User: Which surface does this antibody Fv cover on its target, the molybdopterin synthase sulfur carrier subunit from Ixodidae?

The target sequence is MPGWLSVRLLLFANARELAGTSEASLIVPAVLRDVDELKQIIFAAHPKLATLEHSAVIAVNESYIEPGVEVTLRQGDEVAFIPAISGG

The starting heavy and light chains are VH: EVQLVESGGNLVQPGGSLRLSCEVSGFTISKYDMSWVRQAPGQGLEWLSIIDRNGRTGYAESVKDRFTISRPDSKNTLYLQMNSLRAEDTGTYFCARPPQPYTDDMDVWGQGTTVTVSS VL: DIQMTQSPSSLSASVGDRVTITCQASQDVYKLLNWYQQKPGKAPKLLIYGASKLQTGVSSKFSGSGSGTHFTLTISSLQPEDIATYYCQQLSEGSTSFGGGTKVEIK

Folding the sequences together gives this model.
């Protein structure tokens, strides 16, 4: 269904430090073409997180999102922005 | 310059049909959510329909099953097909690019086109 | 559909006054609420999105607050160019609706 949702953005490790918070509200479309579109929305709201674009992964309600797959969200979903651990 | 221009408003009889057009310049319509909103004379705004950038559609209950929003890929134009028109459909119809959290772009509205439904 | 109730339906205030307009939703719309200004004979214009975020190019005299079911638009110092009707709009999933509007006039 078309429309916007309010989701909880959870920020871990140095993402928390760059954004200055561990949690924020994020307004998103209910359906996104892929995880990269979700990342771009996150970066529009928190520009400093863009430095982690290539190392971070996204989980929705504790499930990692596969690249290239359509992402469907629901009101109040938890979107975790998780930087990769160095050395890995 | 970003611009929306509505056309196709007319006088129609109850039960009739009308198709509104919204010609878009200054941006690619398929990259944005697009909406129709109407305003009866002297009344408030009423949202009617949306088509999102993925082609998914939504409708207000008052027009569901009578109105169809579309944006064919061959044109940079938004349409609203209105069937089974009623007197309460009388008003000014605006096409709009609503605000979107992921583009930072301003909302854009047309000047409106007038539809009158009367015997 | 989610019903949006705006208050007051109209008001008159003096130049320089602080004006407050409220909007109540029949159910939780989170922060999915916009405020619009419509001047006579013109198309609407977005002022506030996401309940409290000021749209680019809009005067900071406008501010929004609230979440859930109760929302407020404030005009910090009313001026003649602010004569307009103001609308809230909820954008909760799968539907949207406007409030009935608040007509603002200068005494």
């Amino acid at each position: 269904m078309p429309g916007w949702l309010s989701v909880r953005l959870l920020l871990f490790a140095n993402a928390r430090e760059l954004a200055g918070t561990s949690e924020a509200s994020l307004i998103v479309p209910a359906v996104l073409r892929d995880v990269d579109e979700l990342k771009q929305i996150i970066f529009a709201a928190h520009p400093k997180l863009a430095t982690l674009e290539h190392s971070a992964v996204i989980a929705v309600n504790e499930s990692y999102i596969e690249p290239g797959v359509e992402v469907t969200l629901r009101q109040g979903d938890e979107v975790a922005f998780i930087p990769a651990i160095s050395g890995g | 310059e970003v611009q929306l221009v509505e056309s196709g408003g007319n006088l129609v009889q109850p039960g009739g049909s009308l198709r509104l057009s919204c010609e878009v310049s200054g941006f690619t319509i398929s990259k944005y959510d697009m909406s129709w909103v109407r305003q009866a004379p002297g009344q408030g705004l009423e949202w009617l329909s949306i088509i999102d950038r993925n082609g998914r559609t939504g409708y207000a209950e008052s027009v569901k099953d009578r109105f169809t929003i579309s944006r064919p890929d061959s044109k940079n134009t938004l349409y609203l097909q209105m069937n089974s028109l009623r007197a309460e459909d009388t008003g000014t119809y605006f096409c709009a690019r609503p605000p979107q959290p992921y583009t930072d772009d301003m909302d854009v509205w047309g000047q409106g086109t007038t539809v009158t439904v009367s015997s | 559909d989610i019903q949006m109730t705006q208050s007051p339906s109209s008001l008159s205030a003096s130049v320089g006054d602080r004006v407050t307009i409220t909007c109540q939703a029949s159910q939780d719309v989170y922060k999915l609420l916009n405020w619009y200004q419509q001047k006579p004979g013109k198309a609407p214009k977005l002022l506030i999105y996401g309940a409290s975020k000021l749209q680019t190019g809009v005067s900071s005299k406008f501010s929004g607050s609230g979440s859930g079911t109760h929302f407020t638009l404030t005009i910090s110092s009313l001026q003649p160019e602010d004569i307009a009707t103001y609308y809230c709009q909820q954008l909760s999933e799968g539907s949207t609706s406007f409030g009935g509007g608040t007509k603002v006039e200068i005494k």

Expert: It covers the target's N-terminal segment, the neighbouring strand, and nearby loops and helix. Every structure and binding effect here comes from computation, not experiment. Numbering is sequential along each chain; residues marked heavy or light are the binder's, and the rest are the target's. The starting design is the first baseline.

User: What are heavy R53→Y and R56→G, with light L91→N and E93→D, likely to do to binding?

Expert: Likely diminish it. In the baseline, heavy R53 and R56 form salt bridges with E37 and E70, while light L91 rests on W4 and light E93 on L5 and Q75. The mutant cannot be placed reliably, but it gives up both positive charges and a hydrophobic contact, which may add up.

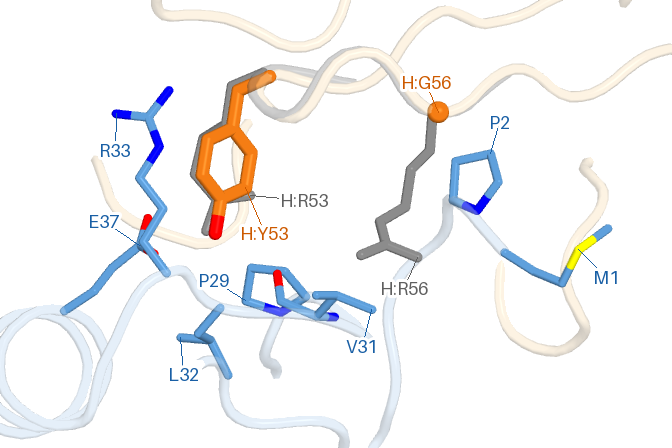
Heavy R53→Y and R56→G near P2, P29, V31 and E37, with old side chains gray, new ones orange and target residues blue. These views use one predicted model apiece and draw its polar contacts as dashes; the text goes by what most predictions agree on, which may be fewer bonds.

User: True or false: relative to the baseline, heavy R53→Y and N54→R, with light Y30→L, would favor binding.

Expert: False; they are predicted to disfavor it. Heavy N54 hydrogen-bonds to R33 and the V31 backbone, and light Y30 lies against S6 and Q75. The new arrangement is uncertain, though an arginine beside R33 could be repelled, and tyrosine cannot keep the E37 salt bridge.

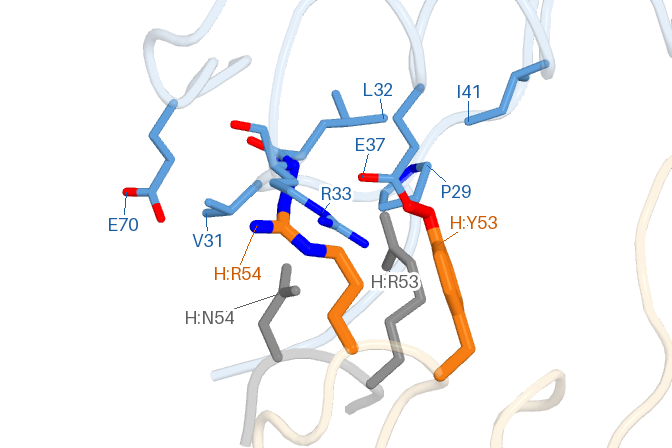
Heavy N54→R and R53→Y near V31, R33 and E37.

User: How would you characterise the impact of heavy R56→T, P99→G and P101→L on the bound state?

Expert: It is predicted to be destabilised. Both prolines sit against W4, and heavy P101 also meets I27. No dependable pose emerges; replacing two rigid residues may loosen CDR-H3, while threonine forfeits the charge pairing with E70.

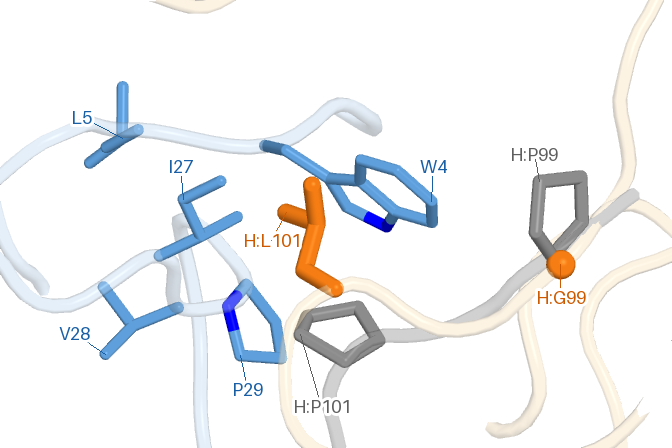
Heavy P101→L and P99→G near W4 and I27.

User: What should heavy Q100→F and P101→A, with light Y30→E, do to binding?

Expert: Likely weaken it. Heavy Q100 only grazes W4, whereas the other two positions lose rings that lie against the target. Lost packing is a plausible cause, but the mutant's contacts are unresolved.

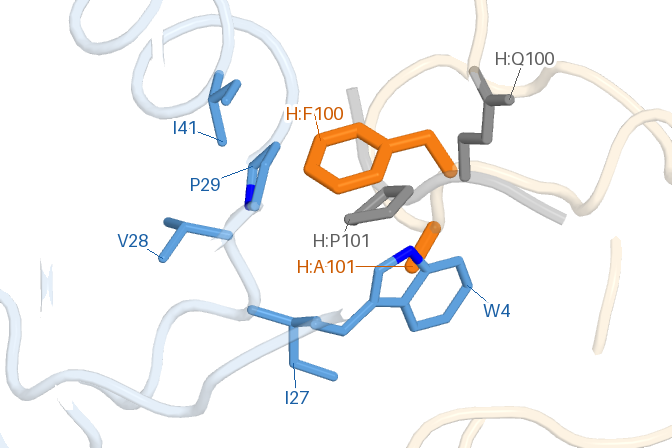
Heavy Q100→F and P101→A near W4, I27 and P29.

User: True or false: heavy P99→L with light Y30→F, N34→D and S92→D would improve binding.

Expert: False; predicted binding declines. Heavy P99 contacts W4, and light N34 and S92 both skim it. Two carboxylates near that hydrophobic ring could be costly to shield from water, although without a trustworthy pose this is only an inference.

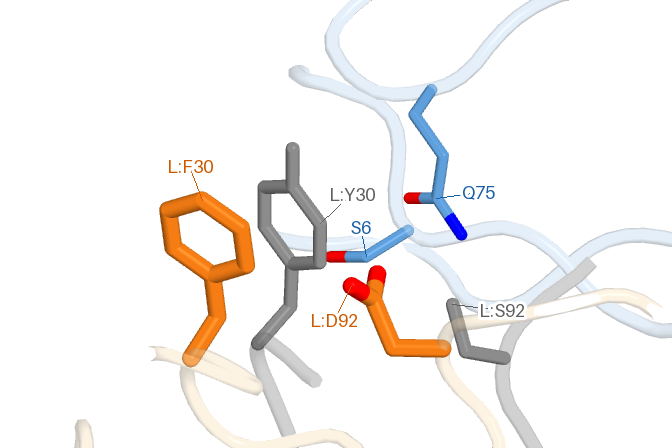
Light S92→D and Y30→F near S6 and Q75.

User: How do heavy D33→A and light L32→Y affect the bound state?

Expert: They are expected to destabilise it. Heavy D33 has marginal contact with W4, while light L32 nestles against W4, L5 and I27. Tyrosine may be too bulky there, but the mutant's placement is unclear.

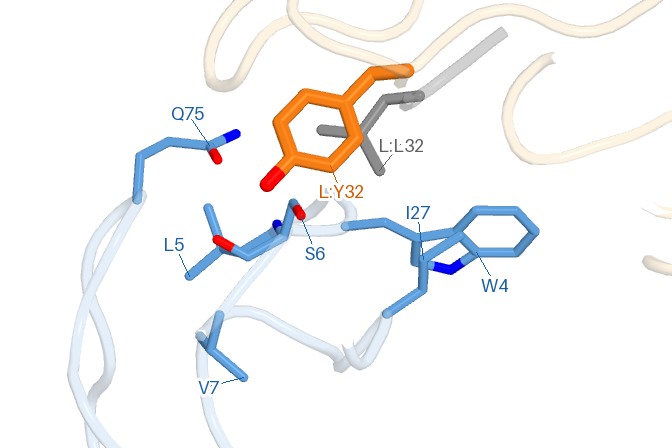
Light L32→Y near W4, L5, S6 and I27.

User: What are light L32→S and Y49→S likely to do to binding?

Expert: Likely enhance it, so this mutant becomes the baseline. Light S32 trades leucine's hydrophobic contacts for a hydrogen bond to the S6 backbone. Light K31 gains a backbone hydrogen bond to S6, and light Y30 leaves Q75 and picks up V7 and S25. A small side chain may let CDR-L1 settle along the strand. Framework position light 49 goes from no stable contact to brushing I27, and heavy N54 loses its bond to R33.

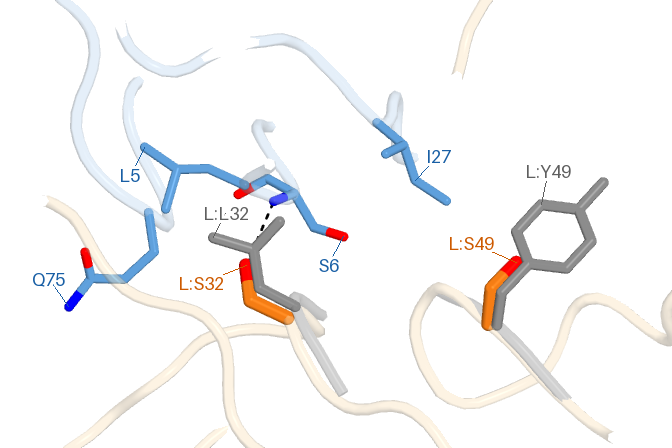
Light L32→S and Y49→S near L5, S6, I27 and Q75.

User: True or false: light Y30→K, S32→F and S49→F would favor binding over this baseline.

Expert: False; they are predicted to disfavor it strongly. Light Y30 now spreads over S6, V7, R8, S25 and G76. Lysine could be repelled by R8, and phenylalanine lacks the hydroxyl of light S32. No convincing pose is available to tell these explanations apart.

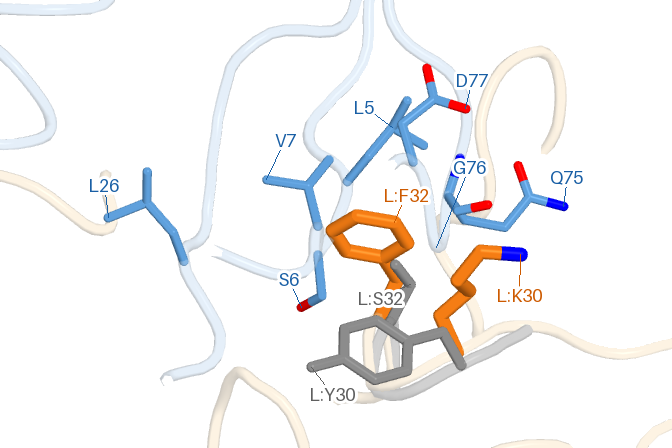
Light S32→F and Y30→K near S6, V7 and Q75.

User: What is the impact of heavy P98→A with light K31→D and S32→L on the bound state?

Expert: It is destabilised in the prediction. Heavy P98 is peripheral to W4, but both light residues hydrogen-bond to S6. The mutant's geometry is undetermined; restoring leucine may undo that polar fit.

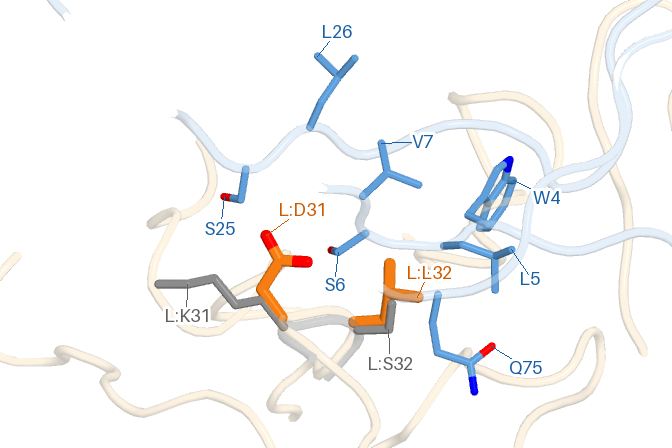
Light S32→L and K31→D near L5, S6 and S25.

User: What are heavy R56→G with light L91→F and S92→G likely to do?

Expert: Likely strengthen binding, and all three enter the baseline. Light L91 only skims the target, whereas phenylalanine presses on M1, W4, L5 and I27, and its backbone hydrogen-bonds to Q75. Light G92 eases off Q75, perhaps making room. Heavy Y102 also gains W4, and light K31 gains S25. Filling this hydrophobic patch may outweigh losing heavy R56's contacts with V31 and E70.

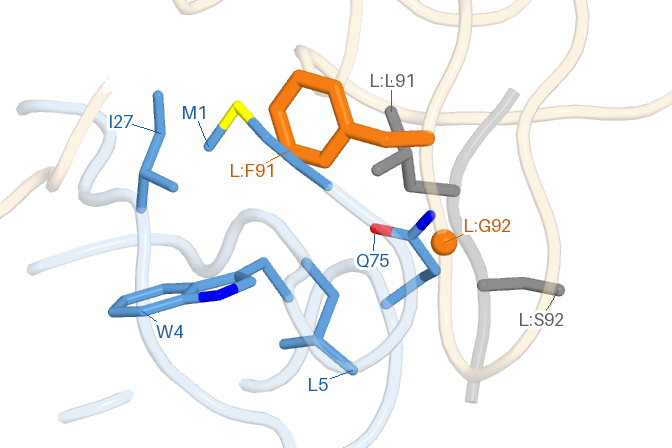
Light L91→F and S92→G near M1, W4, L5, I27 and Q75.

User: True or false: heavy G56→R with light K31→I and E93→Y would favor binding.

Expert: True, as predicted, making this the baseline. Heavy R56 recovers the E70 salt bridge and lies against P2 and V31. Light I31 keeps the backbone bond to S6 and adds packing there. Light Y93 rests on Q75, giving up glutamate's hydrogen bond and its contacts with L5 and R74. Heavy D52 gains a bond to the G3 backbone, and heavy Y102 swaps W4 for A45. The restored charge pair plausibly helps, but its share isn't isolated.

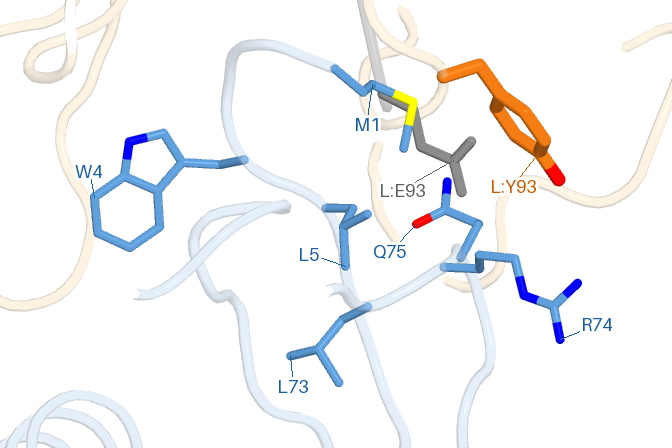
Light E93→Y near L5, R74 and Q75.

User: How would you characterise the bound state with heavy R56→E and light F91→M?

Expert: It is predicted to be greatly destabilised. Glutamate puts a negative charge where arginine pairs with E70, and flexible methionine replaces a flat ring against W4, L5 and I27. Either could hurt, and the mutant has no reliable pose.

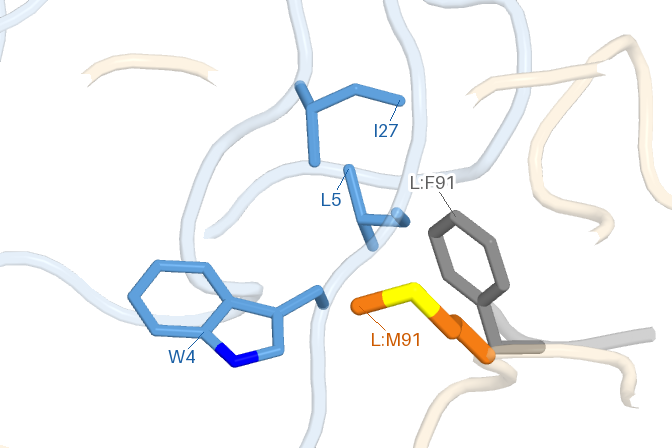
Light F91→M near W4, L5 and I27.

User: What are heavy I50→L with light V29→I, S49→Y and T96→S likely to do to binding?

Expert: Likely enhance it, and the baseline takes all four. Heavy L50 still meets P2, light I29 keeps its backbone bond to Q75, and light 96 stays out of steady contact. The clearest change is light Y49, which covers I27 where serine had no lasting contact. That extra hydrophobic burial may explain the gain.

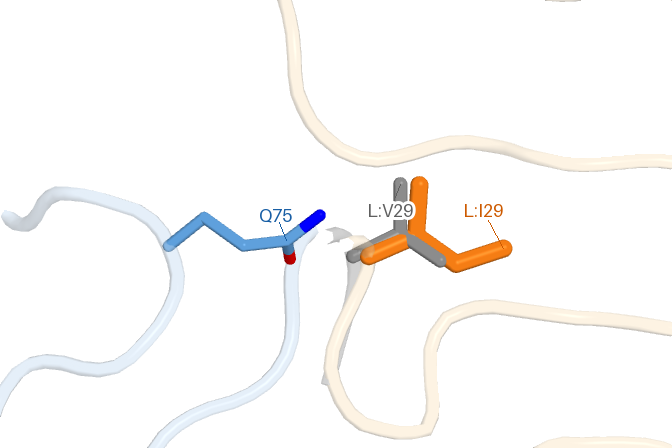
Light V29→I near Q75.

User: True or false: heavy P101→I and light Y30→H would favor binding.

Expert: False; predicted binding is far worse. The binder shifts, with light H30 leaving S6, V7, R8 and S25 for P2, L5 and Q75. Heavy I101 keeps W4 and I27 and adds V28 and P29, but heavy D52 and R56 lose P2, and the bond to G3 disappears. The new contacts apparently cannot compensate.

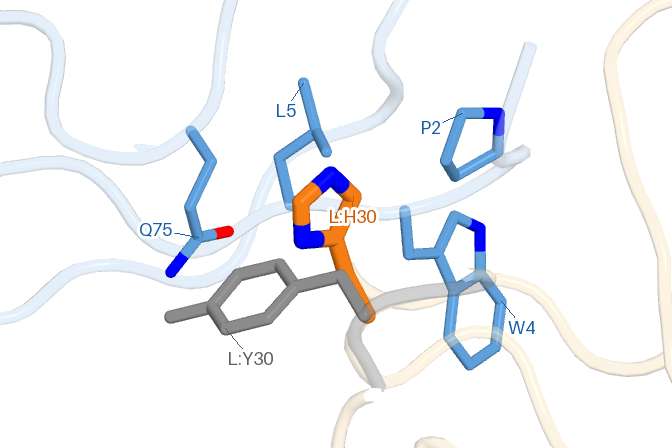
Light Y30→H near P2, W4, L5 and Q75.

User: How do heavy R53→Y and P101→M, with light Y93→M, affect the bound state?

Expert: They are predicted to destabilise it severely, and the binder moves to another surface. Heavy Y53 exchanges P29 and the E37 salt bridge for a hydrogen bond to E78. Heavy M101 leaves W4 and I27 for A59, E62, S63, Y64 and I82, and light M93 leaves Q75 for S63. Together, the replaced residues probably help anchor the original site.

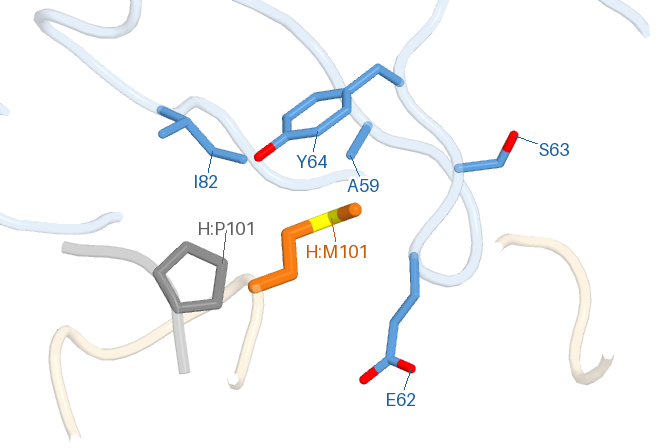
Heavy P101→M near A59, E62, S63, Y64 and I82.

User: Which design comes out best overall?

Expert: The one carrying heavy I50→L and light V29→I, K31→I, L32→S, L91→F, S92→G, E93→Y and T96→S. Its predicted binding is far better than the starting design's, and its interface is modelled with confidence.

Its sequences are VH: EVQLVESGGNLVQPGGSLRLSCEVSGFTISKYDMSWVRQAPGQGLEWLSLIDRNGRTGYAESVKDRFTISRPDSKNTLYLQMNSLRAEDTGTYFCARPPQPYTDDMDVWGQGTTVTVSS VL: DIQMTQSPSSLSASVGDRVTITCQASQDIYISLNWYQQKPGKAPKLLIYGASKLQTGVSSKFSGSGSGTHFTLTISSLQPEDIATYYCQQFGYGSSSFGGGTKVEIK

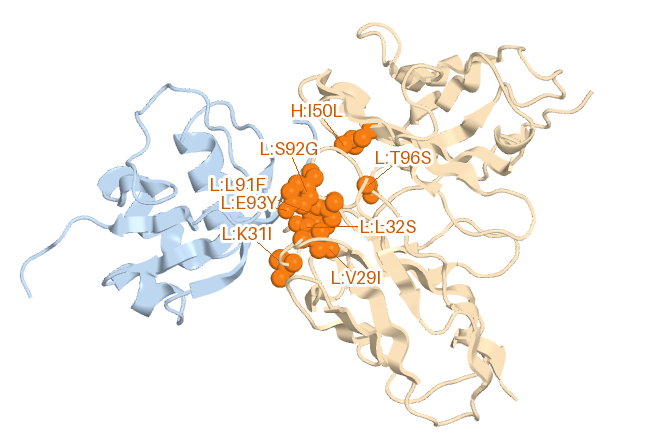
The whole final complex, with the target pale blue, the binder pale orange and side chains that differ from the start as orange spheres.

User: So what does this target want from a binder?

Expert: The predictions favor hydrophobic rings around W4 and I27, supplied by heavy P101 and light F91 and Y49, with heavy Y102 reaching I41, A44 and A45. Along the S6 strand they favor aromatic light Y30, nonpolar light I31 and a small hydrogen-bonding light S32. Light G92 makes a backbone bond with W4, heavy D33 also bonds to W4, and heavy L50 and D52 hold P2. At the edge, positively charged heavy R53 and R56 pair with E37 and E70, although the latter pairing can be spared when other contacts improve.

They disfavor replacing heavy R53, heavy P101 or light Y30, putting bulk at light 32, and placing an acid at heavy 56. Since every mutant combines substitutions, these preferences remain inferences about individual positions.